The target is the pyrroloquinoline quinone biosynthesis peptide chaperone PqqD from Spiribacter.

Target sequence: MNGDVRVRLSAGMRLQWETAQSAYVMLYPEGMIKLNEPAGEILSRCDGRTVDALIGDLQQAFPRADLTADVITFLEEADSKGWLRTTKGEDDGY

Starting antibody Fv, with its heavy chain (HC) and light chain (LC) each numbered sequentially: VH: EVQLQESGTELVKPGASVKISCKASGYRFKLGESHWVKQRPEQGLEWIGYIMPANGKTKYNEKFKVKATLTADQSSSTAYMQLNSLTSEDSAVYFCKRTYLLIDLESYWGQGTTLTVSS VL: DIELTQSPSSLSASLGGKVTITCKASQDVNGFVGWYQHKPGKGPRLLIHYASSLLPGIPSRFRGSGSGRDYSFSISNLEGGDIATYYCLQTLDGYTFGGGTKLEIK

All structures and binding outcomes here are computed predictions, not laboratory measurements.

The first mutant puts lysine in place of HC Tyr50 and valine in place of LC Tyr50. Predicted binding is about the same. Neither residue at HC 50 holds a contact with the target, and the valine lies against target Met32 as the tyrosine does, so that contact may not need a ring. The starting design remains the running best.

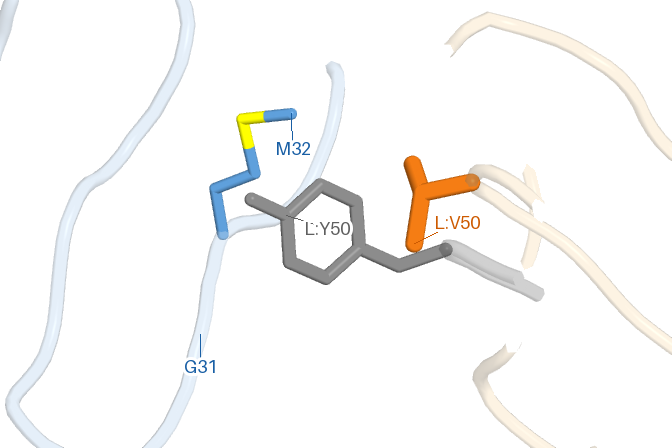
Valine in place of LC Tyr50 near target Gly31 and Met32, with the old side chain gray, the new one orange and the target's residues blue. Here and below, any dashes link polar atoms that lie close in one sampled model; the discussion ignores those that don't recur across predictions.

Arginine in place of HC Tyr50, with asparagine in place of LC Leu92, is computed to be roughly neutral. HC 50 still makes no lasting contact. The asparagine trades packing against target Gln21 for a hydrogen bond to it and adds a backbone hydrogen bond to target Lys34, apparently an even exchange. Neither mutation is kept.

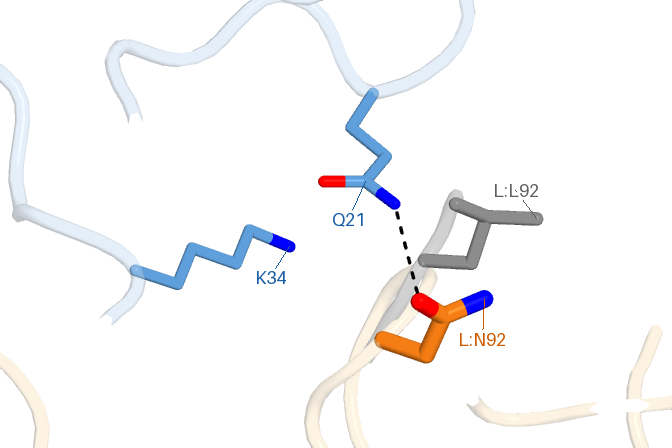
Asparagine in place of LC Leu92, with target Gln21 and Lys34.

Next come glutamate in place of HC Leu31 and leucine in place of HC Ile103. Predicted binding is far weaker. HC Leu31 rests against target Pro38, Leu67 and Asp70, while HC Ile103 touches target Lys34 and Leu35. The mutant cannot be placed reliably, so its contacts are unknown, but a negative charge plausibly fits poorly among nonpolar residues and an aspartate.

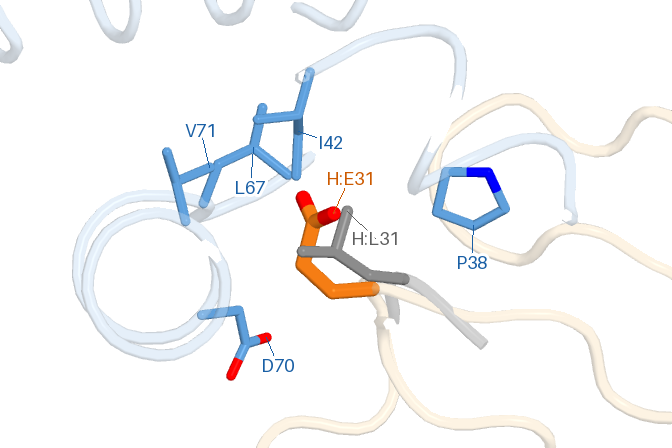
Glutamate in place of HC Leu31, with target Pro38, Leu67 and Asp70.

Methionine in place of HC Glu33 and histidine in place of LC Asp93 are together expected to hurt. HC Glu33 lies against target Asn36, whereas LC Asp93 has no stable partner on the target. That makes the HC mutation a suspect, but the modelled complex is too uncertain to show a cause.

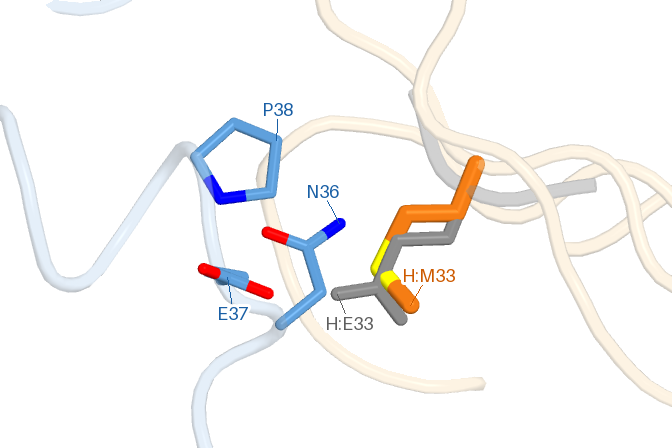
Methionine in place of HC Glu33, near target Asn36, Glu37 and Pro38.

With threonine in place of both HC Arg28 and HC Glu33, predicted binding is much weaker. The arginine forms a salt bridge with target Asp70 and a hydrogen bond to target Thr73. Short, neutral threonine cannot supply that bridge, though without a dependable structure this loss cannot be separated from the change beside target Asn36.

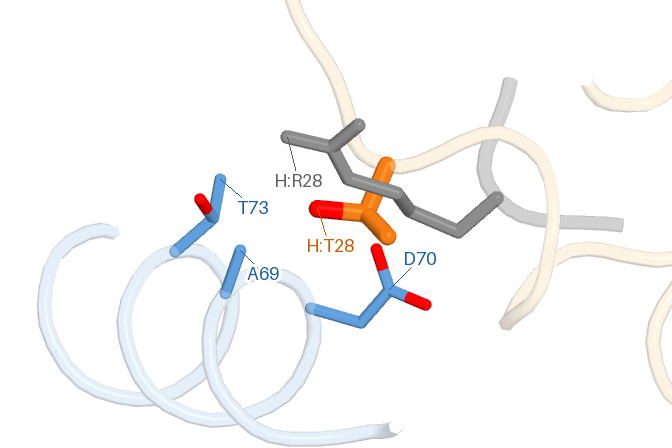
Threonine in place of HC Arg28, with target Ala69, Asp70 and Thr73.

Valine in place of HC Ala54, paired with tryptophan in place of LC Phe32, is computed to be favorable. The alanine only grazes target Phe62, while valine settles against both Phe62 and Leu67. Tryptophan covers the same target residues as phenylalanine (Gln21, Val25, Met32 and Lys34) with a broader ring. HC Lys30 also gains a salt bridge to target Asp70. Fuller nonpolar packing at either site could explain the gain, and this mutant becomes the running best.

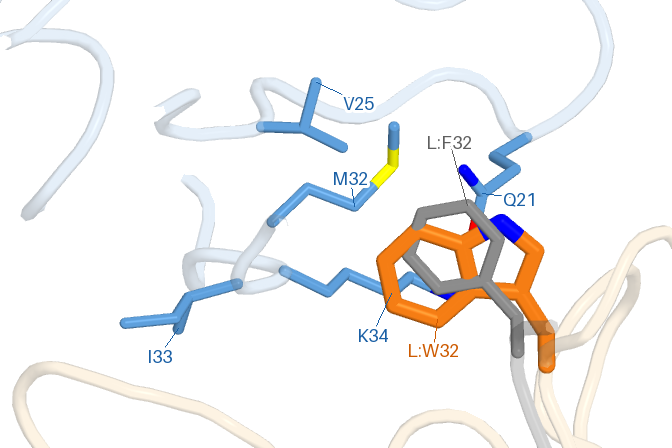
Tryptophan in place of LC Phe32, with target Gln21, Val25, Met32 and Lys34.

The next mutant has threonine in place of HC Ile103 and tyrosine in place of LC Leu92, and the pair is expected to help. HC 103 gives up its backbone hydrogen bond with target Lys34 and shifts to target Ile33 and Trp83, while the HC Leu101 backbone gains a bond to target Asn36. The tyrosine reaches target Ala20 and pairs backbone to backbone with target Gln21. The CDR-H3 loop seems to reseat, which may matter as much as either side chain. Both mutations are carried forward.

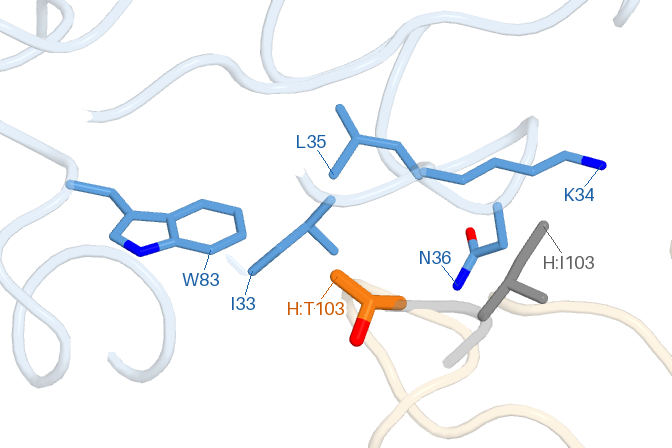
Threonine in place of HC Ile103, with target Ile33, Lys34, Asn36 and Trp83.

Phenylalanine in place of LC Trp32 and alanine in place of LC Tyr92 weaken predicted binding. The smaller ring loses target Val25 and Ile33 and a hydrogen bond to target Gln21, which the alanine scarcely reaches. HC Arg28 also loses its salt bridge. Shrinking both side chains probably leaves this patch poorly covered.

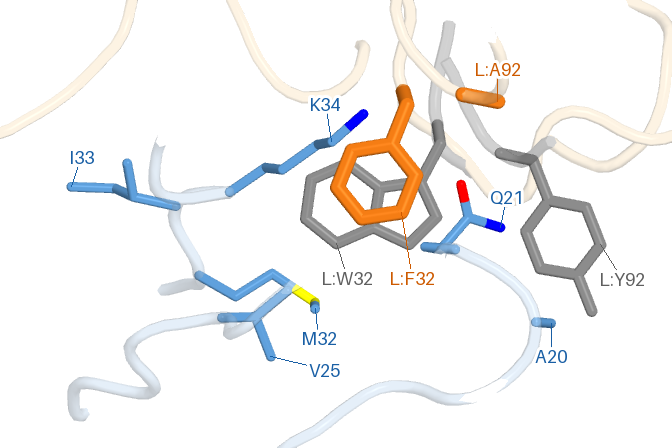
Phenylalanine in place of LC Trp32 and alanine in place of LC Tyr92, with target Ala20, Gln21, Val25 and Ile33.

Histidine in place of HC Leu31, together with tyrosine in place of LC Thr91, is computed to be highly unfavorable. In the running best, the leucine sits against target Ile42, Asp70 and Phe74, and the threonine's backbone bonds to target Gln21 and Lys34. No trustworthy arrangement emerges for the mutant. A polar ring may suit the leucine's largely nonpolar site badly, or the tyrosine may crowd its surroundings.

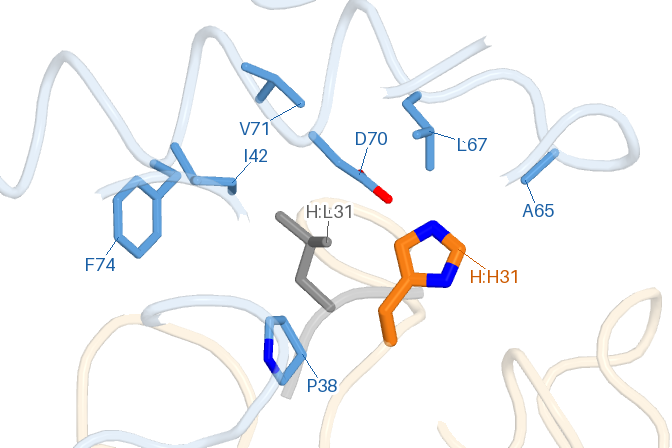
Histidine in place of HC Leu31, with target Ile42, Asp70 and Phe74.

Another mutant combines threonine in place of HC Arg28 with tryptophan in place of LC His49. It is expected to hurt. Threonine still touches target Asp70 and Thr73 but forfeits the salt bridge, and HC Leu31 loses target Phe74. The tryptophan, in the framework, only brushes target Met32 and Ile33, as histidine does. The missing charge pair is a likely cost in this setting.

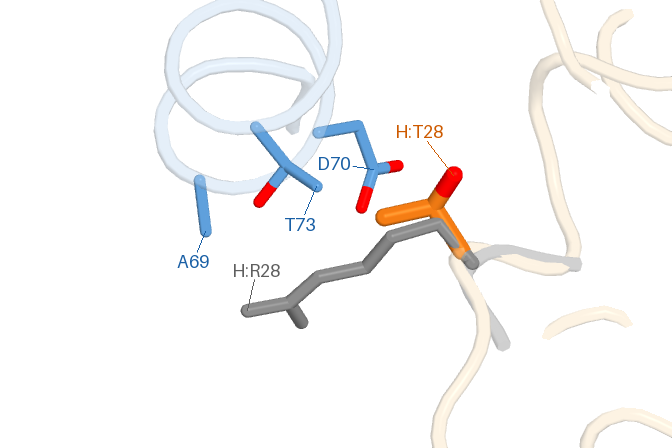
Threonine in place of HC Arg28, beside target Ala69, Asp70 and Thr73.

With arginine in place of HC Lys57 and threonine in place of LC Trp32, predicted binding is weaker. Arginine preserves the salt bridge to target Glu37. Threonine, however, hardly reaches target Gln21 and Met32 and leaves the rest of the tryptophan's patch uncovered, which suggests that LC 32 needs a large side chain.

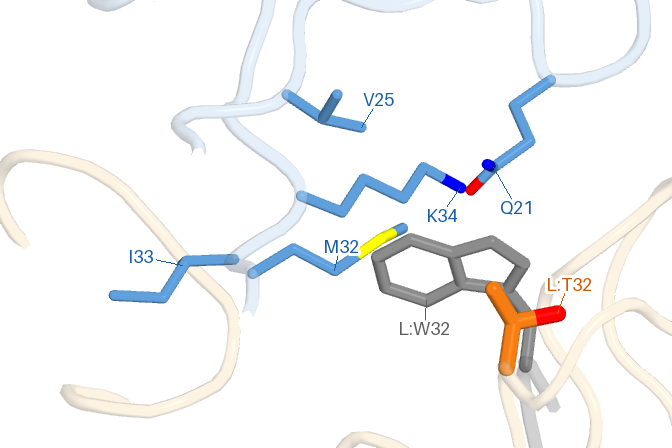
Threonine in place of LC Trp32, with target Gln21, Val25, Met32 and Lys34.

Leucine in place of HC Glu33 and glutamate in place of HC Leu101 leave predicted binding essentially unchanged. The new leucine stays against target Asn36, shedding both a hydrogen bond to the target Glu37 backbone and a like-charge pairing with that residue. The new glutamate keeps contact with target Phe74 but brings its charge near target Glu77. One repulsion may simply replace another, and the running best stands.

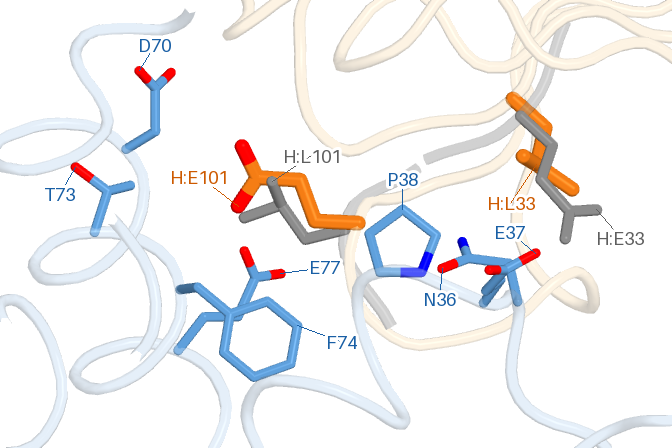
Glutamate in place of HC Leu101 and leucine in place of HC Glu33, with target Asn36, Glu37, Phe74 and Glu77.

Putting leucine in place of HC Gly32 and tyrosine in place of HC Glu33 is expected to hurt greatly. Tyrosine keeps the contacts with target Asn36 and the Glu37 backbone, but the leucine finds no steady partner. Nearby, HC Leu31 loses target Ile42 and Phe74, and HC Arg28 loses target Thr73. The added bulk probably displaces the CDR-H1 loop.

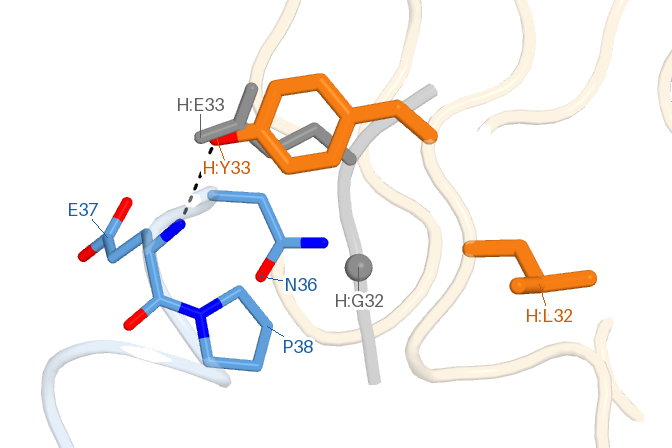
Tyrosine in place of HC Glu33 and leucine in place of HC Gly32, with target Asn36, Glu37 and Pro38.

Next are leucine in place of HC Met52 and glycine in place of HC Leu102. Predicted binding is stronger. HC 52 keeps target Pro38 and lets go of Glu37. Glycine surrenders the packing against target Phe74, Glu77, Ala78 and Trp83 but retains the backbone hydrogen bond with target Asn36. Meanwhile HC Leu101 picks up target Ala78, and HC Leu31 and HC Glu33 gain hydrogen bonds to target Asn36. Removing a side chain may let its neighbors fit better, though neither mutation is tested alone. This is the new running best.

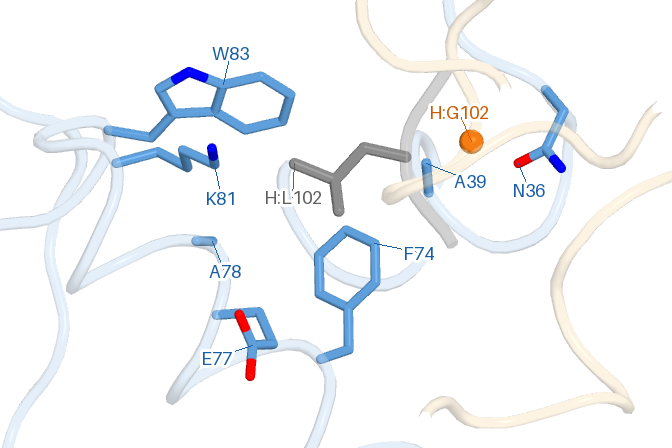
Glycine in place of HC Leu102, with target Asn36, Phe74, Ala78 and Trp83.

Threonine in place of HC Arg28, now with aspartate in place of HC Gly32, is computed to be favorable. By this stage the arginine touches only target Thr73 and has no salt bridge, so it may be cheaper to replace than before. The threonine makes no lasting contact, the aspartate merely skims target Asn36 as glycine does, and HC Lys30 and HC Glu33 lose hydrogen bonds. The contacts do not explain the gain. Both mutations join the running best.

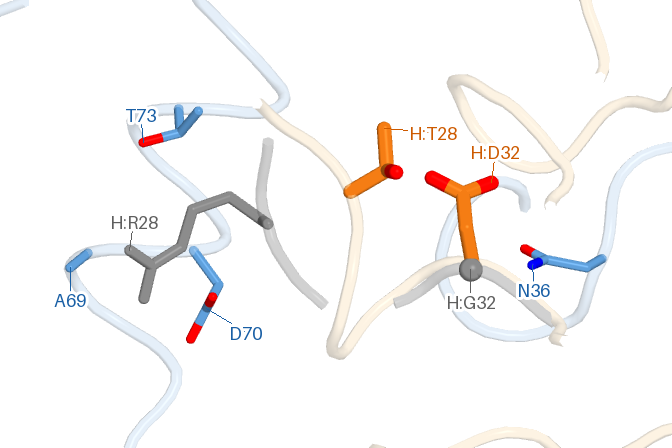
Threonine in place of HC Arg28 and aspartate in place of HC Gly32, with target Asn36, Asp70 and Thr73.

Glutamine in place of HC Leu101 and isoleucine in place of LC Ser53 give weaker predicted binding. The leucine now nestles among target Phe74, Glu77, Ala78, Lys81 and Trp83. Glutamine loses Ala78 and Lys81 from that patch, and HC Leu31 slips off target Phe74. The isoleucine's closer contact with target Gly31 apparently does not make up for the thinner packing.

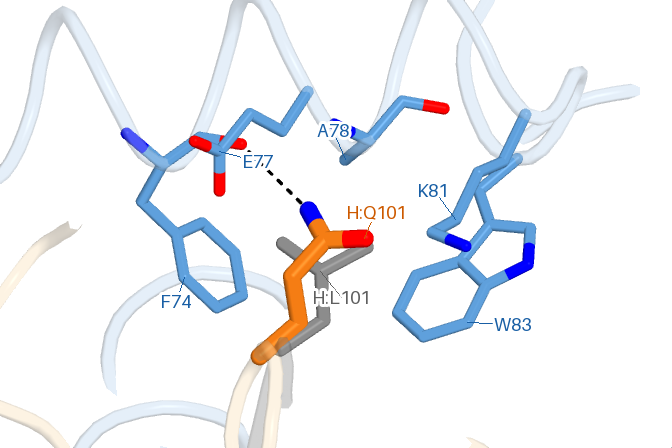
Glutamine in place of HC Leu101, with target Phe74, Glu77, Ala78, Lys81 and Trp83.

A mutant with glycine in place of HC Val54 and tryptophan in place of LC Tyr92 is computed to be unfavorable. Tryptophan keeps the tyrosine's contacts with target Gln21 and adds target Ala20. Glycine abandons target Leu67, and HC Leu31 again loses target Phe74, so the HC mutation seems the likelier cause.

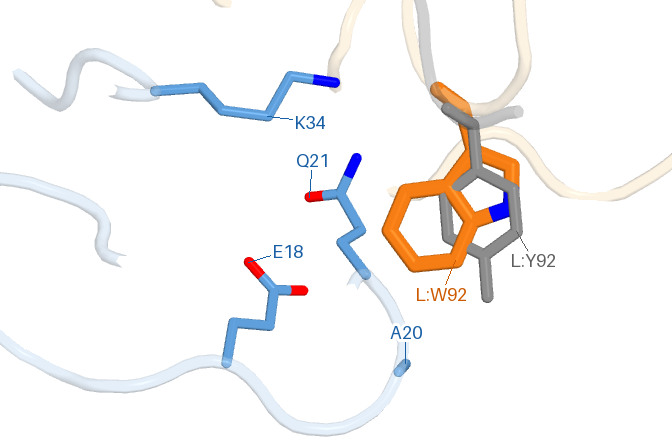
Tryptophan in place of LC Tyr92, with target Glu18, Ala20, Gln21 and Lys34.

The best design overall carries Thr28, Asp32, Leu52, Val54, Gly102 and Thr103 in the HC, and Trp32 and Tyr92 in the LC. Its predicted binding is far stronger than that of the starting design, and its interface is modelled with confidence.

Final sequence: VH: EVQLQESGTELVKPGASVKISCKASGYTFKLDESHWVKQRPEQGLEWIGYILPVNGKTKYNEKFKVKATLTADQSSSTAYMQLNSLTSEDSAVYFCKRTYLGTDLESYWGQGTTLTVSS VL: DIELTQSPSSLSASLGGKVTITCKASQDVNGWVGWYQHKPGKGPRLLIHYASSLLPGIPSRFRGSGSGRDYSFSISNLEGGDIATYYCLQTYDGYTFGGGTKLEIK

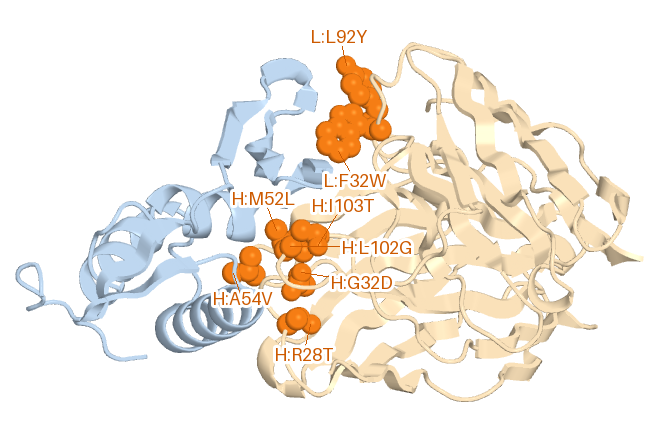
The final complex, with the target pale blue, the binder pale orange and the side chains that differ from the start as orange spheres.

Because every mutant carries two mutations, the preferences of single positions are inferences. On the target's helices, the predictions favor aliphatic side chains: HC Leu31 against target Pro38 and Phe74, HC Leu52 against target Pro38, HC Val54 against target Leu67, and HC Leu101 among target Phe74, Ala78 and Trp83. Around these, HC Tyr27 and HC Tyr100 meet target Glu77, while complementary charges pair HC Lys30 with target Asp70 and HC Glu106 with target Lys81.

Along the target stretch from Met32 to Asn36, the predictions favor small residues in CDR-H3 and large rings on the LC. HC Gly102 bonds to the target Asn36 backbone, and HC Thr103 and neighboring HC Leu105 rest on target Ile33. LC Trp32 covers target Val25 and Met32 through Lys34, LC Tyr92 meets target Gln21, and the LC Thr91 backbone bonds to target Lys34.

The predictions argue against polar or charged residues at HC 31, bulk at HC 32 and 33 together, and smaller side chains at LC 32 or HC 54. They also discourage replacing HC Arg28 while it bridges to target Asp70, although it appears dispensable once that bridge is gone.